# An antibody Fv against a Haliscomenobacter CBS domain protein

The target was a CBS domain containing protein from Haliscomenobacter: MKTIKQLMSSLVVVANAQSTFDNLMQLMTQYNISAIPITHEGAKQAIIGIVTELDLRNWKDTNLTAMSLMSTRLCYINGDDSAANAANLMLKNRIHHLLVKDKKHDTLIGILSSVDLLKLVASQSFTAQPILFFV

The starting binder was an antibody Fv: VH: QVQLVQSGAEVKKPGASVKVSCKASGYTFEFHIIHWVRQAPGQGLEWVGWIYPYNDKTFYAQKFRGRVTMTRDTSISTAYMELSRLRSDDTAVYYCARFLHFIGYYPGDSAPWGRGTLVTVSS VL: QAVLTQPPSVSGAPGQRVTISCTGSSSNSIAFVLIHWYQQLPGTAPKLLIYENNKRHSGVPDRFSGSKSGTSASLAITGLQAEDEADYYCQSVDNSLRDWVFGGGTQLTVL

Structure prediction before any mutation:
């Protein structure tokens, strides 16, 4: 059974709270990603928010920074947890991204998306029932 | 102090393989992607690929796929790049480095490069 | 493949301003990506100067500046000094191939 740390996106882009709307758009385009964890300026390892592609589509003022754009309600999962628990957490909270932590070090190690979970389902044989359902 | 210390220069014949090491210190090795970049004499920088030591995932530039393998040993905080079936145009300095905007890198952190490893492929 | 084009060389006298351009191809515009700049002094590894188009990395003098307008990025050096004689590279990530891409490099000569 694959764990979250095996399924998660390995390339995690982070930005600070002073990053502009345009910087965040450029990061998402450049790395083909839909979510960016936000840190304090100068303080590594402290995640204070997350900005998603949807957050950027909902705003018209390009002068806003990550501090204004971000959601501060963060949803974490441990890298050793199961894909089923990840899917249930996404469904319960009506979200599409989880921040992945290393249990031992309490450190951000990745981001898990609902697309990553879909890739697991797509890789299973037809005779296996999908364990995961998404809204 | 964040450092990337690379193995010494190598001389190889065409058709051989080379394995360059990059030992990290001053930070938690597993949580930071390591990039490999090469520079042929008198030439520009050429990206080879990256490895994420935490989960051993790799991504190689298209030019090097099938000839390059990147590995790591987390117990000694060391990344490796192996290039096989060497040709004379593989003669270059090979660098390991940390780049921007990845897990464990924040604006204002160091973006260290190793000092480079010269690999010479003699005809 | 994505290509970042830089002039092969530029020169300036001490105290002058010089600029180094970085452009994408017609099929791989840089309008929607971030550009970073590296300095490589002779015989040394590259070091980061400018990140995210226009932000100076820690310890970089404010006479170095970056900008991006449309499909062109530029590194400017004012108050040119002899120690600025180096090679300069722009760098980005190709969003279609996910390859890290360096420009061809620009050799700056201080006259």
């Amino acid at each position: 059974m694959k764990t979250i740390k095996q399924l998660m996106s390995s390339l995690v882009v982070v930005a600070n709270a002073q990053s502009t709307f345009d910087n965040l758009m450029q990061l998402m385009t450049q790395y083909n990603i839909s979510a960016i964890p936000i840190t304090h300026e100068g303080a590594k390892q402290a995640i204070i928010g997350i900005v998603t592609e949807l957050d950027l589509r909902n705003w018209k003022d390009t002068n806003l920074t990550a501090m204004s754009l971000m959601s501060t309600r963060l949803c974490y999962i441990n890298g050793d947890d199961s894909a089923a628990n990840a899917a249930n957490l996404m469904l319960k909270n009506r979200i599409h991204h989880l921040l992945v932590k290393d249990k031992k070090h309490d450190t951000l190690i990745g981001i898990l998306s609902s697309v990553d979970l879909l890739k697991l389902v797509a890789s299973q044989s037809f005779t296996a029932q999908p364990i995961l359902f998404f809204v | 102090q964040v450092q990337l210390v690379q193995s010494g220069a190598e001389v190889k014949k065409p058709g051989a393989s080379v394995k360059v090491s990059c030992k990290a210190s001053g930070y938690t090795f597993e949580f930071h992607i390591i990039h490999w970049v090469r520079q042929a004499p008198g030439q520009g920088l050429e990206w080879v690929g990256w490895i994420y030591p935490y989960n051993d995932k790799t991504f190689y530039a298209q030019k090097f796929r099938g000839r390059v393998t990147m590995t790591r040993d987390t117990s000694i905080s060391t990344a490796y790049m192996e290039l096989s079936r060497l040709r004379s145009d593989d003669t270059a300095v090979y660098y390991c480095a940390r780049f921007l905007h990845f897990i464990g890198y924040y604006p204002g952190d160091s973006a260290p490069w190793g000092r480079g490893t010269l690999v010479t492929v003699s005809s | 493949q994505a290509v970042l084009t830089q002039p092969p060389s530029v020169s300036g006298a001490p105290g002058q301003r010089v600029t180094i351009s970085c452009t994408g191809s017609s099929s791989n515009s840089i309008a929607f990506v971030l550009i970073h700049w590296y300095q490589q002094l002779p015989g040394t590894a590259p070091k980061l100067l400018i990140y995210e188009n226009n932000k100076r990395h820690s310890g970089v003098p404010d006479r170095f500046s970056g900008s991006k307008s449309g499909t062109s990025a530029s590194l400017a050096i004012t108050g040119l000094q002899a120690e600025d004689e180096a090679d300069y590279y722009c760098q980005s990530v190709d969003n279609s191939l996910r390859d890290w891409v360096f420009g061809g490099g620009t050799q700056l000569t201080v006259l």

Binder residues are marked HC (heavy chain) or LC (light chain), and numbering is sequential along each chain.

In the starting model, the HC loops covered the target's N-terminal segment, from Lys5 to Val12, and a neighbouring stretch from Asp102 to Ile109. The LC loops gathered around a target helix bearing Gln26, Leu27, Gln30 and Tyr31.

Structures and effects alike were computed rather than measured, with each effect taken from a comparison of predicted interfaces. Every mutant was built from and judged against the reference, meaning the best design so far.

## CDR-H2 and the target's N-terminal segment

The first mutant combined HC Y54Q with LC V33T, and its predicted affinity was far lower. HC Tyr54, in CDR-H2, had rested against target Lys5, Met8 and Ile109 while hydrogen bonding to Asp102. LC Val33, in CDR-L1, had touched target Gln30. The mutant could not be placed reliably. Glutamine lacks a broad ring and threonine is more polar than valine, so either substitution could have been costly.

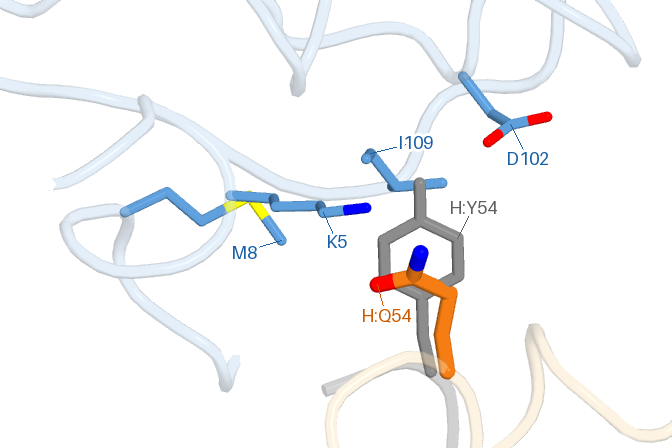
HC Y54Q overlaid on the reference pose, with the old side chain in gray, the new one in orange, and target Lys5, Met8, Asp102 and Ile109 in blue. Each close-up shows one of several predicted models, with close polar atoms joined by dashes; the text goes by what most predictions agree on, which may be fewer bonds.

HC K57L lowered predicted affinity. HC Lys57 had only grazed target Gln6, Met8 and Ser10, and the leucine version had no dependable binding geometry. A hydrophobic side chain may have been a poor match for this partly polar edge.

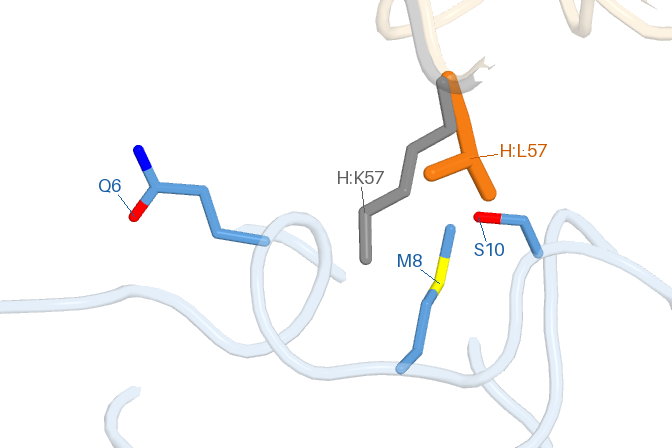
HC K57L overlaid on the reference pose, near target Gln6, Met8 and Ser10.

With HC Y54F and HC F102M together, predicted affinity was much lower. Phenylalanine kept the ring of HC Tyr54 but lacked the hydroxyl suited to bonding with target Asp102. In CDR-H3, flexible methionine replaced a ring that had lain against target Leu11. The resulting complex was uncertain, and the two effects could not be separated.

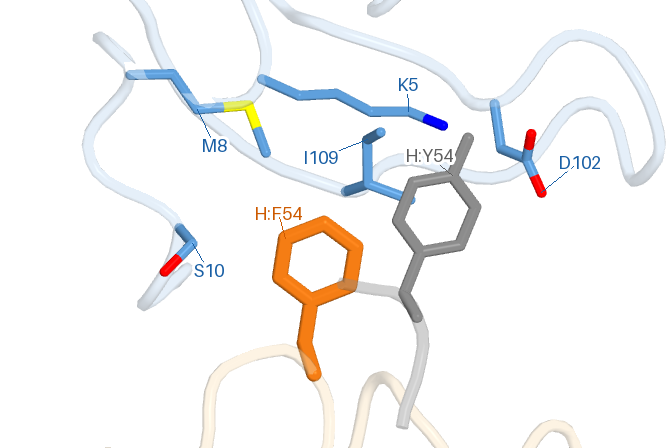
HC Y54F among target Lys5, Met8, Ser10, Asp102 and Ile109.

The HC N55L mutant had lower predicted affinity. HC Asn55 had formed a hydrogen bond with target Ser10, which a leucine side chain cannot do. That loss was a plausible cause, though no trustworthy pose emerged to confirm it.

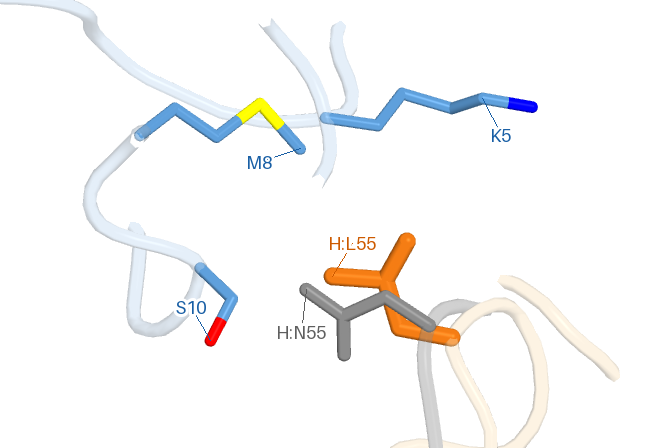
HC N55L beside target Lys5, Met8 and Ser10.

HC N55S also gave lower predicted affinity, again without a settled pose. Serine can form hydrogen bonds but is shorter than asparagine. Taken with the leucine result, this suggested that the contact with target Ser10 depended on reach as well as polarity.

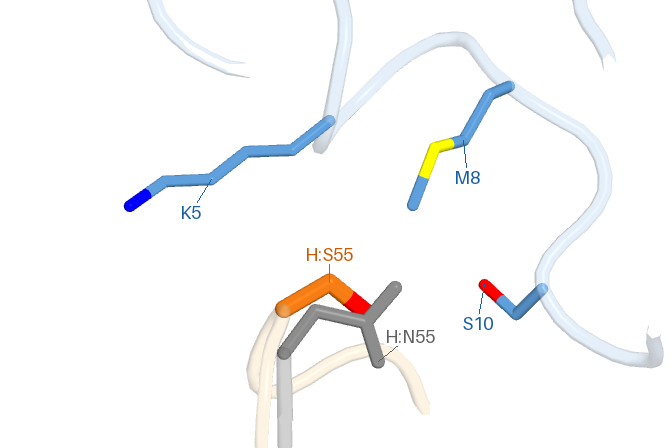
HC N55S beside target Lys5, Met8 and Ser10.

## CDR-H3, the LC loops and HC position 54

Pairing HC I103Y with LC V33N lowered predicted affinity. HC Ile103, in CDR-H3, had made a backbone-to-backbone hydrogen bond with target Val12 and nestled among Val12, Leu108 and Ile109. Tyrosine may have been too bulky there, or asparagine may have disturbed the contact of LC Val33 with target Gln30. The model was too uncertain to support either reading.

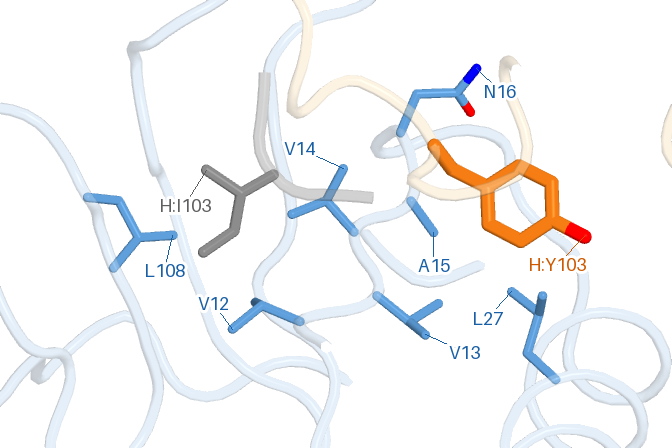
HC I103Y overlaid on the reference pose, with target Val12 through Asn16, Leu27 and Leu108.

Predicted affinity was far lower after LC V93T. LC Val93, in CDR-L3, had leaned on target Gln30 and Tyr31, whereas the mutant's contacts could not be assigned. Threonine has nearly the shape of valine, with a hydroxyl replacing a methyl group, so the result pointed to a need for nonpolar surface close to the backbone.

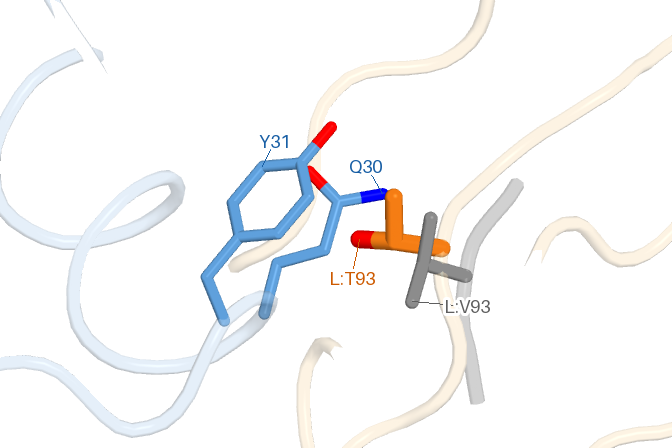
LC V93T overlaid on the reference pose, facing target Gln30 and Tyr31.

HC Y54R led to much lower predicted affinity. Arginine could in principle have paired with target Asp102, but no credible arrangement was found. It probably replaced tyrosine's packing against target Met8 and Ile109 poorly, and it would have brought positive charge near target Lys5.

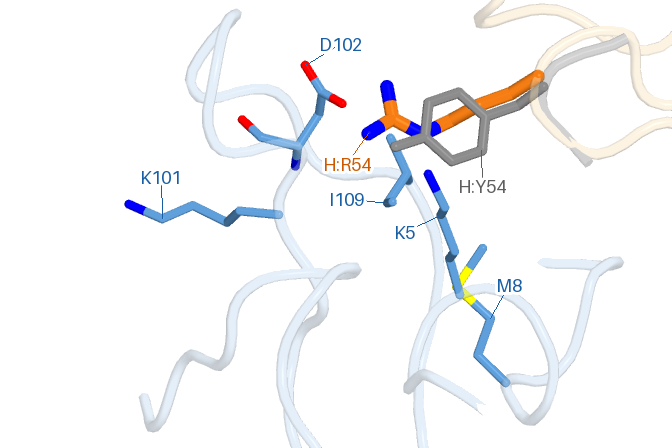
HC Y54R overlaid on the reference pose, among target Lys5, Met8, Lys101, Asp102 and Ile109.

LC V93Y gave higher predicted affinity, and this mutant replaced the starting design as the reference. LC Tyr93 met the same target residues as valine, Gln30 and Tyr31. Its ring probably offered more packing surface while holding its hydroxyl much farther out than threonine's. The gain came despite lost contacts between HC Tyr106 and target Lys44, and between LC Trp100 and target Tyr31.

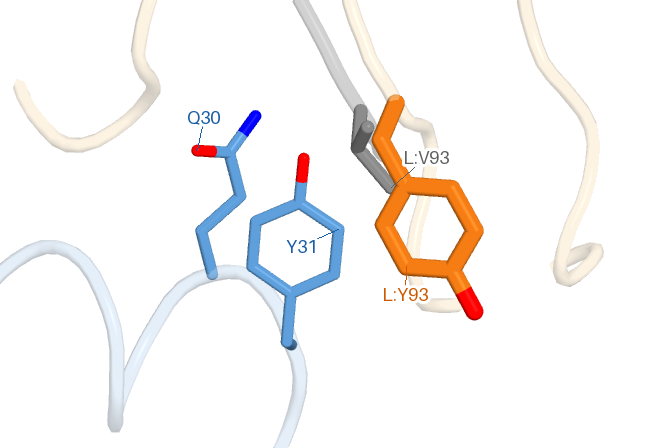
LC V93Y facing target Gln30 and Tyr31.

## CDR-H3 and the edge of CDR-H2

HC G104P lowered predicted affinity. HC Gly104 had only brushed target Gln45, and proline made a new contact with target Val14. However, HC Ile103 lost its packing against target Ile109, and HC Tyr106 parted from target Gln45. Proline restricts the backbone and may have reshaped CDR-H3 at its neighbours' expense.

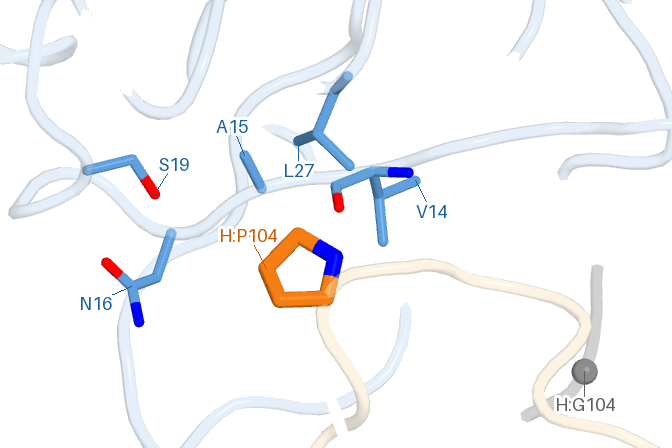
HC G104P, with the earlier binder overlaid on the new pose, near target Val14, Ala15, Asn16, Ser19 and Leu27.

The mutant carrying HC K57D and HC Y106N had higher predicted affinity, so both substitutions joined LC V93Y in the reference. In the preceding reference, HC Lys57 had hydrogen bonded to the backbone of target Gln6 and Met8. The shorter HC Asp57 instead sat against target Ser10 and hydrogen bonded to it, a natural pairing for a carboxylate. HC Tyr106 had rested on target Gln45, whereas HC Asn106 merely skimmed Ala43, Lys44 and Gln45. This mutant alone could not show which substitution helped.

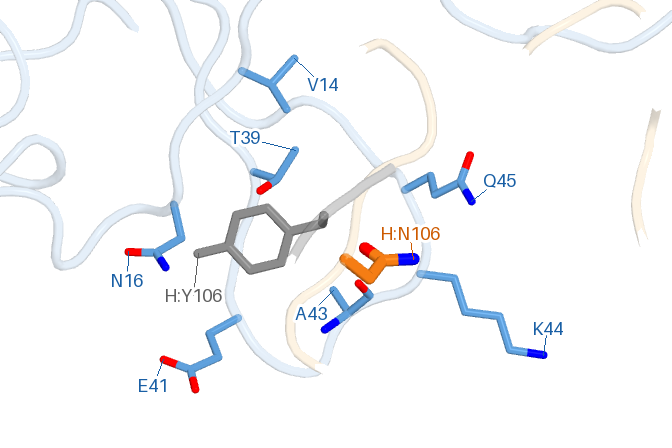
HC Y106N near target Glu41, Ala43, Lys44 and Gln45.

## CDR-H1, CDR-L3 and HC position 57

Predicted affinity was lower with HC F31L and LC W100H. In CDR-H1, HC Phe31 had spanned target Asp102, His105, Thr107 and Ile109, but leucine reached only His105 and Thr107. LC Trp100 had touched target Leu11, while histidine found no stable partner. HC Tyr52 and HC Ile103 also lost packing against target Ile109 and Leu108, respectively. HC Glu30 gained a salt bridge to target Lys104 and a hydrogen bond and packing with His105, apparently too little to offset shrinking one or both aromatic side chains.

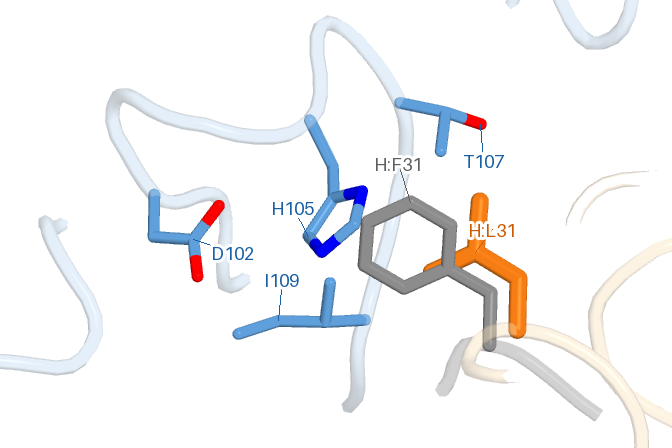
HC F31L with target Asp102, His105, Thr107 and Ile109.

Combining LC S92F with LC Y93D made predicted affinity far lower. LC Ser92 had hydrogen bonded to target Gln30, but phenylalanine made no lasting contact. LC Asp93 bonded to target Gln30 through its own backbone and both bonded to and touched Tyr31, yet it gave up tyrosine's packing against Gln30. Elsewhere, HC Asp109 gained a salt bridge to target Lys44, while HC Asp57 and LC Leu34 lost packing against target Ser10 and Gln26, respectively. The new polar contacts seemed a poor exchange, although neither substitution could be blamed alone.

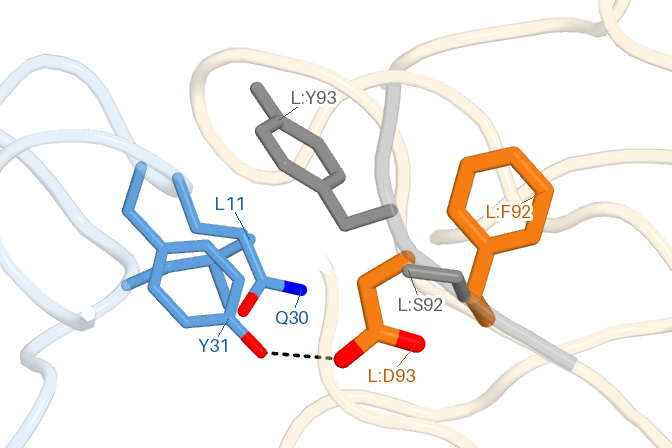
LC S92F and LC Y93D with target Leu11, Gln30 and Tyr31.

LC Y93V, a return to the starting residue, lowered predicted affinity. Valine still touched target Gln30 and Tyr31, and LC Arg98 even gained a contact with target Asn32. The contact partners therefore did not explain the drop, but it agreed with the earlier preference for a large ring here.

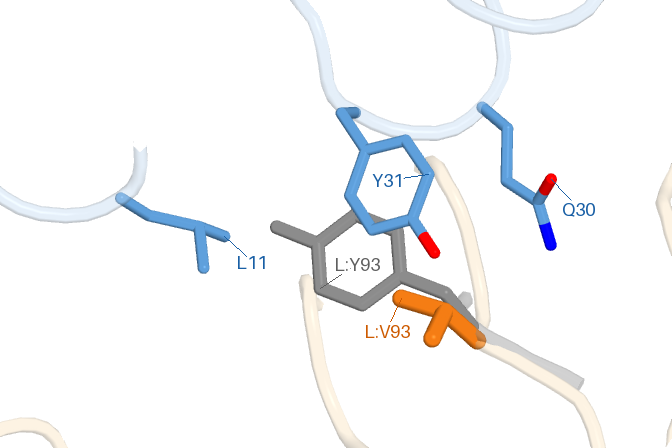
LC Y93V with target Leu11, Gln30 and Tyr31.

HC D57K, another reversion, gave far lower predicted affinity. It removed the aspartate that had engaged target Ser10 and left the binder without a reliable placement. Because HC Asn106 stayed, this mutant isolated the value of HC Asp57 in that background. A short hydrogen bond acceptor appeared to suit the site better than lysine or leucine.

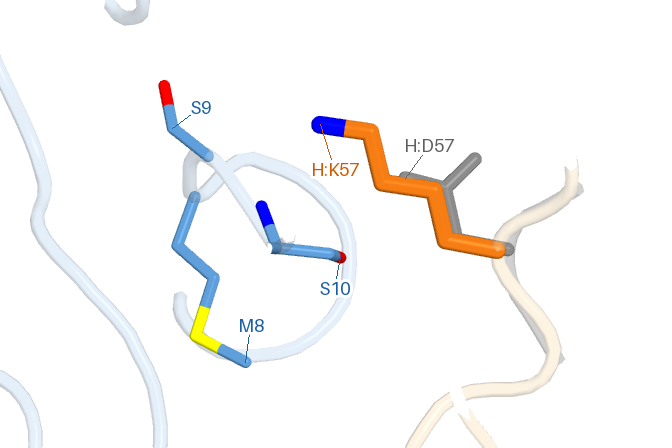
HC D57K overlaid on the reference pose, beside target Met8, Ser9 and Ser10.

## The whole interface

The best design carried LC V93Y, HC K57D and HC Y106N: VH: QVQLVQSGAEVKKPGASVKVSCKASGYTFEFHIIHWVRQAPGQGLEWVGWIYPYNDDTFYAQKFRGRVTMTRDTSISTAYMELSRLRSDDTAVYYCARFLHFIGYNPGDSAPWGRGTLVTVSS VL: QAVLTQPPSVSGAPGQRVTISCTGSSSNSIAFVLIHWYQQLPGTAPKLLIYENNKRHSGVPDRFSGSKSGTSASLAITGLQAEDEADYYCQSYDNSLRDWVFGGGTQLTVL

Its predicted affinity was far higher than the starting design's, and its interface was modelled with moderate confidence.

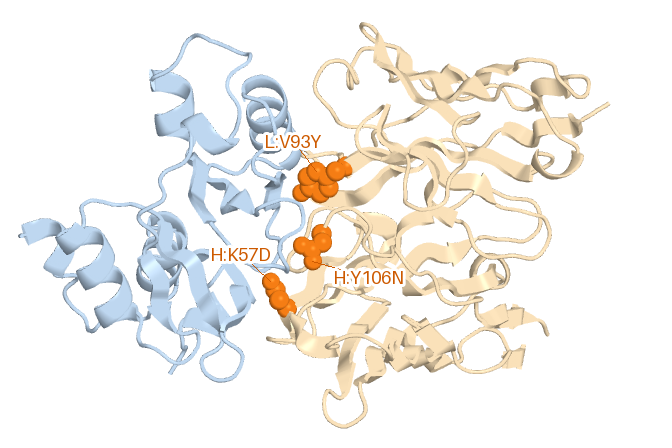
The final complex, with the target in pale blue, the binder in pale orange, and side chains that differ from the start as orange spheres.

Across target Lys5 to Val12 and Asp102 to Ile109, the predictions favored aromatic and hydrophobic packing from HC Phe31, Tyr52, Tyr54, Phe102 and Ile103. Of these, only HC Tyr54 was tested alone. Beside target Ser10, they favored compact hydrogen bonding side chains, HC Asn55 and HC Asp57. At target Gln30 and Tyr31, they favored tyrosine at LC position 93, with LC Val33, Leu34 and Ser92 also engaging that helix. The separate contribution of HC Asn106 remained unknown.

The predictions disfavored arginine at HC position 54, leucine or serine at HC 55, lysine or leucine at HC 57, proline at HC 104, and threonine or valine at LC 93. Overall, they favored keeping broad rings against the target and CDR-H3 free to adopt its shape, with polar groups placed within reach of a partner.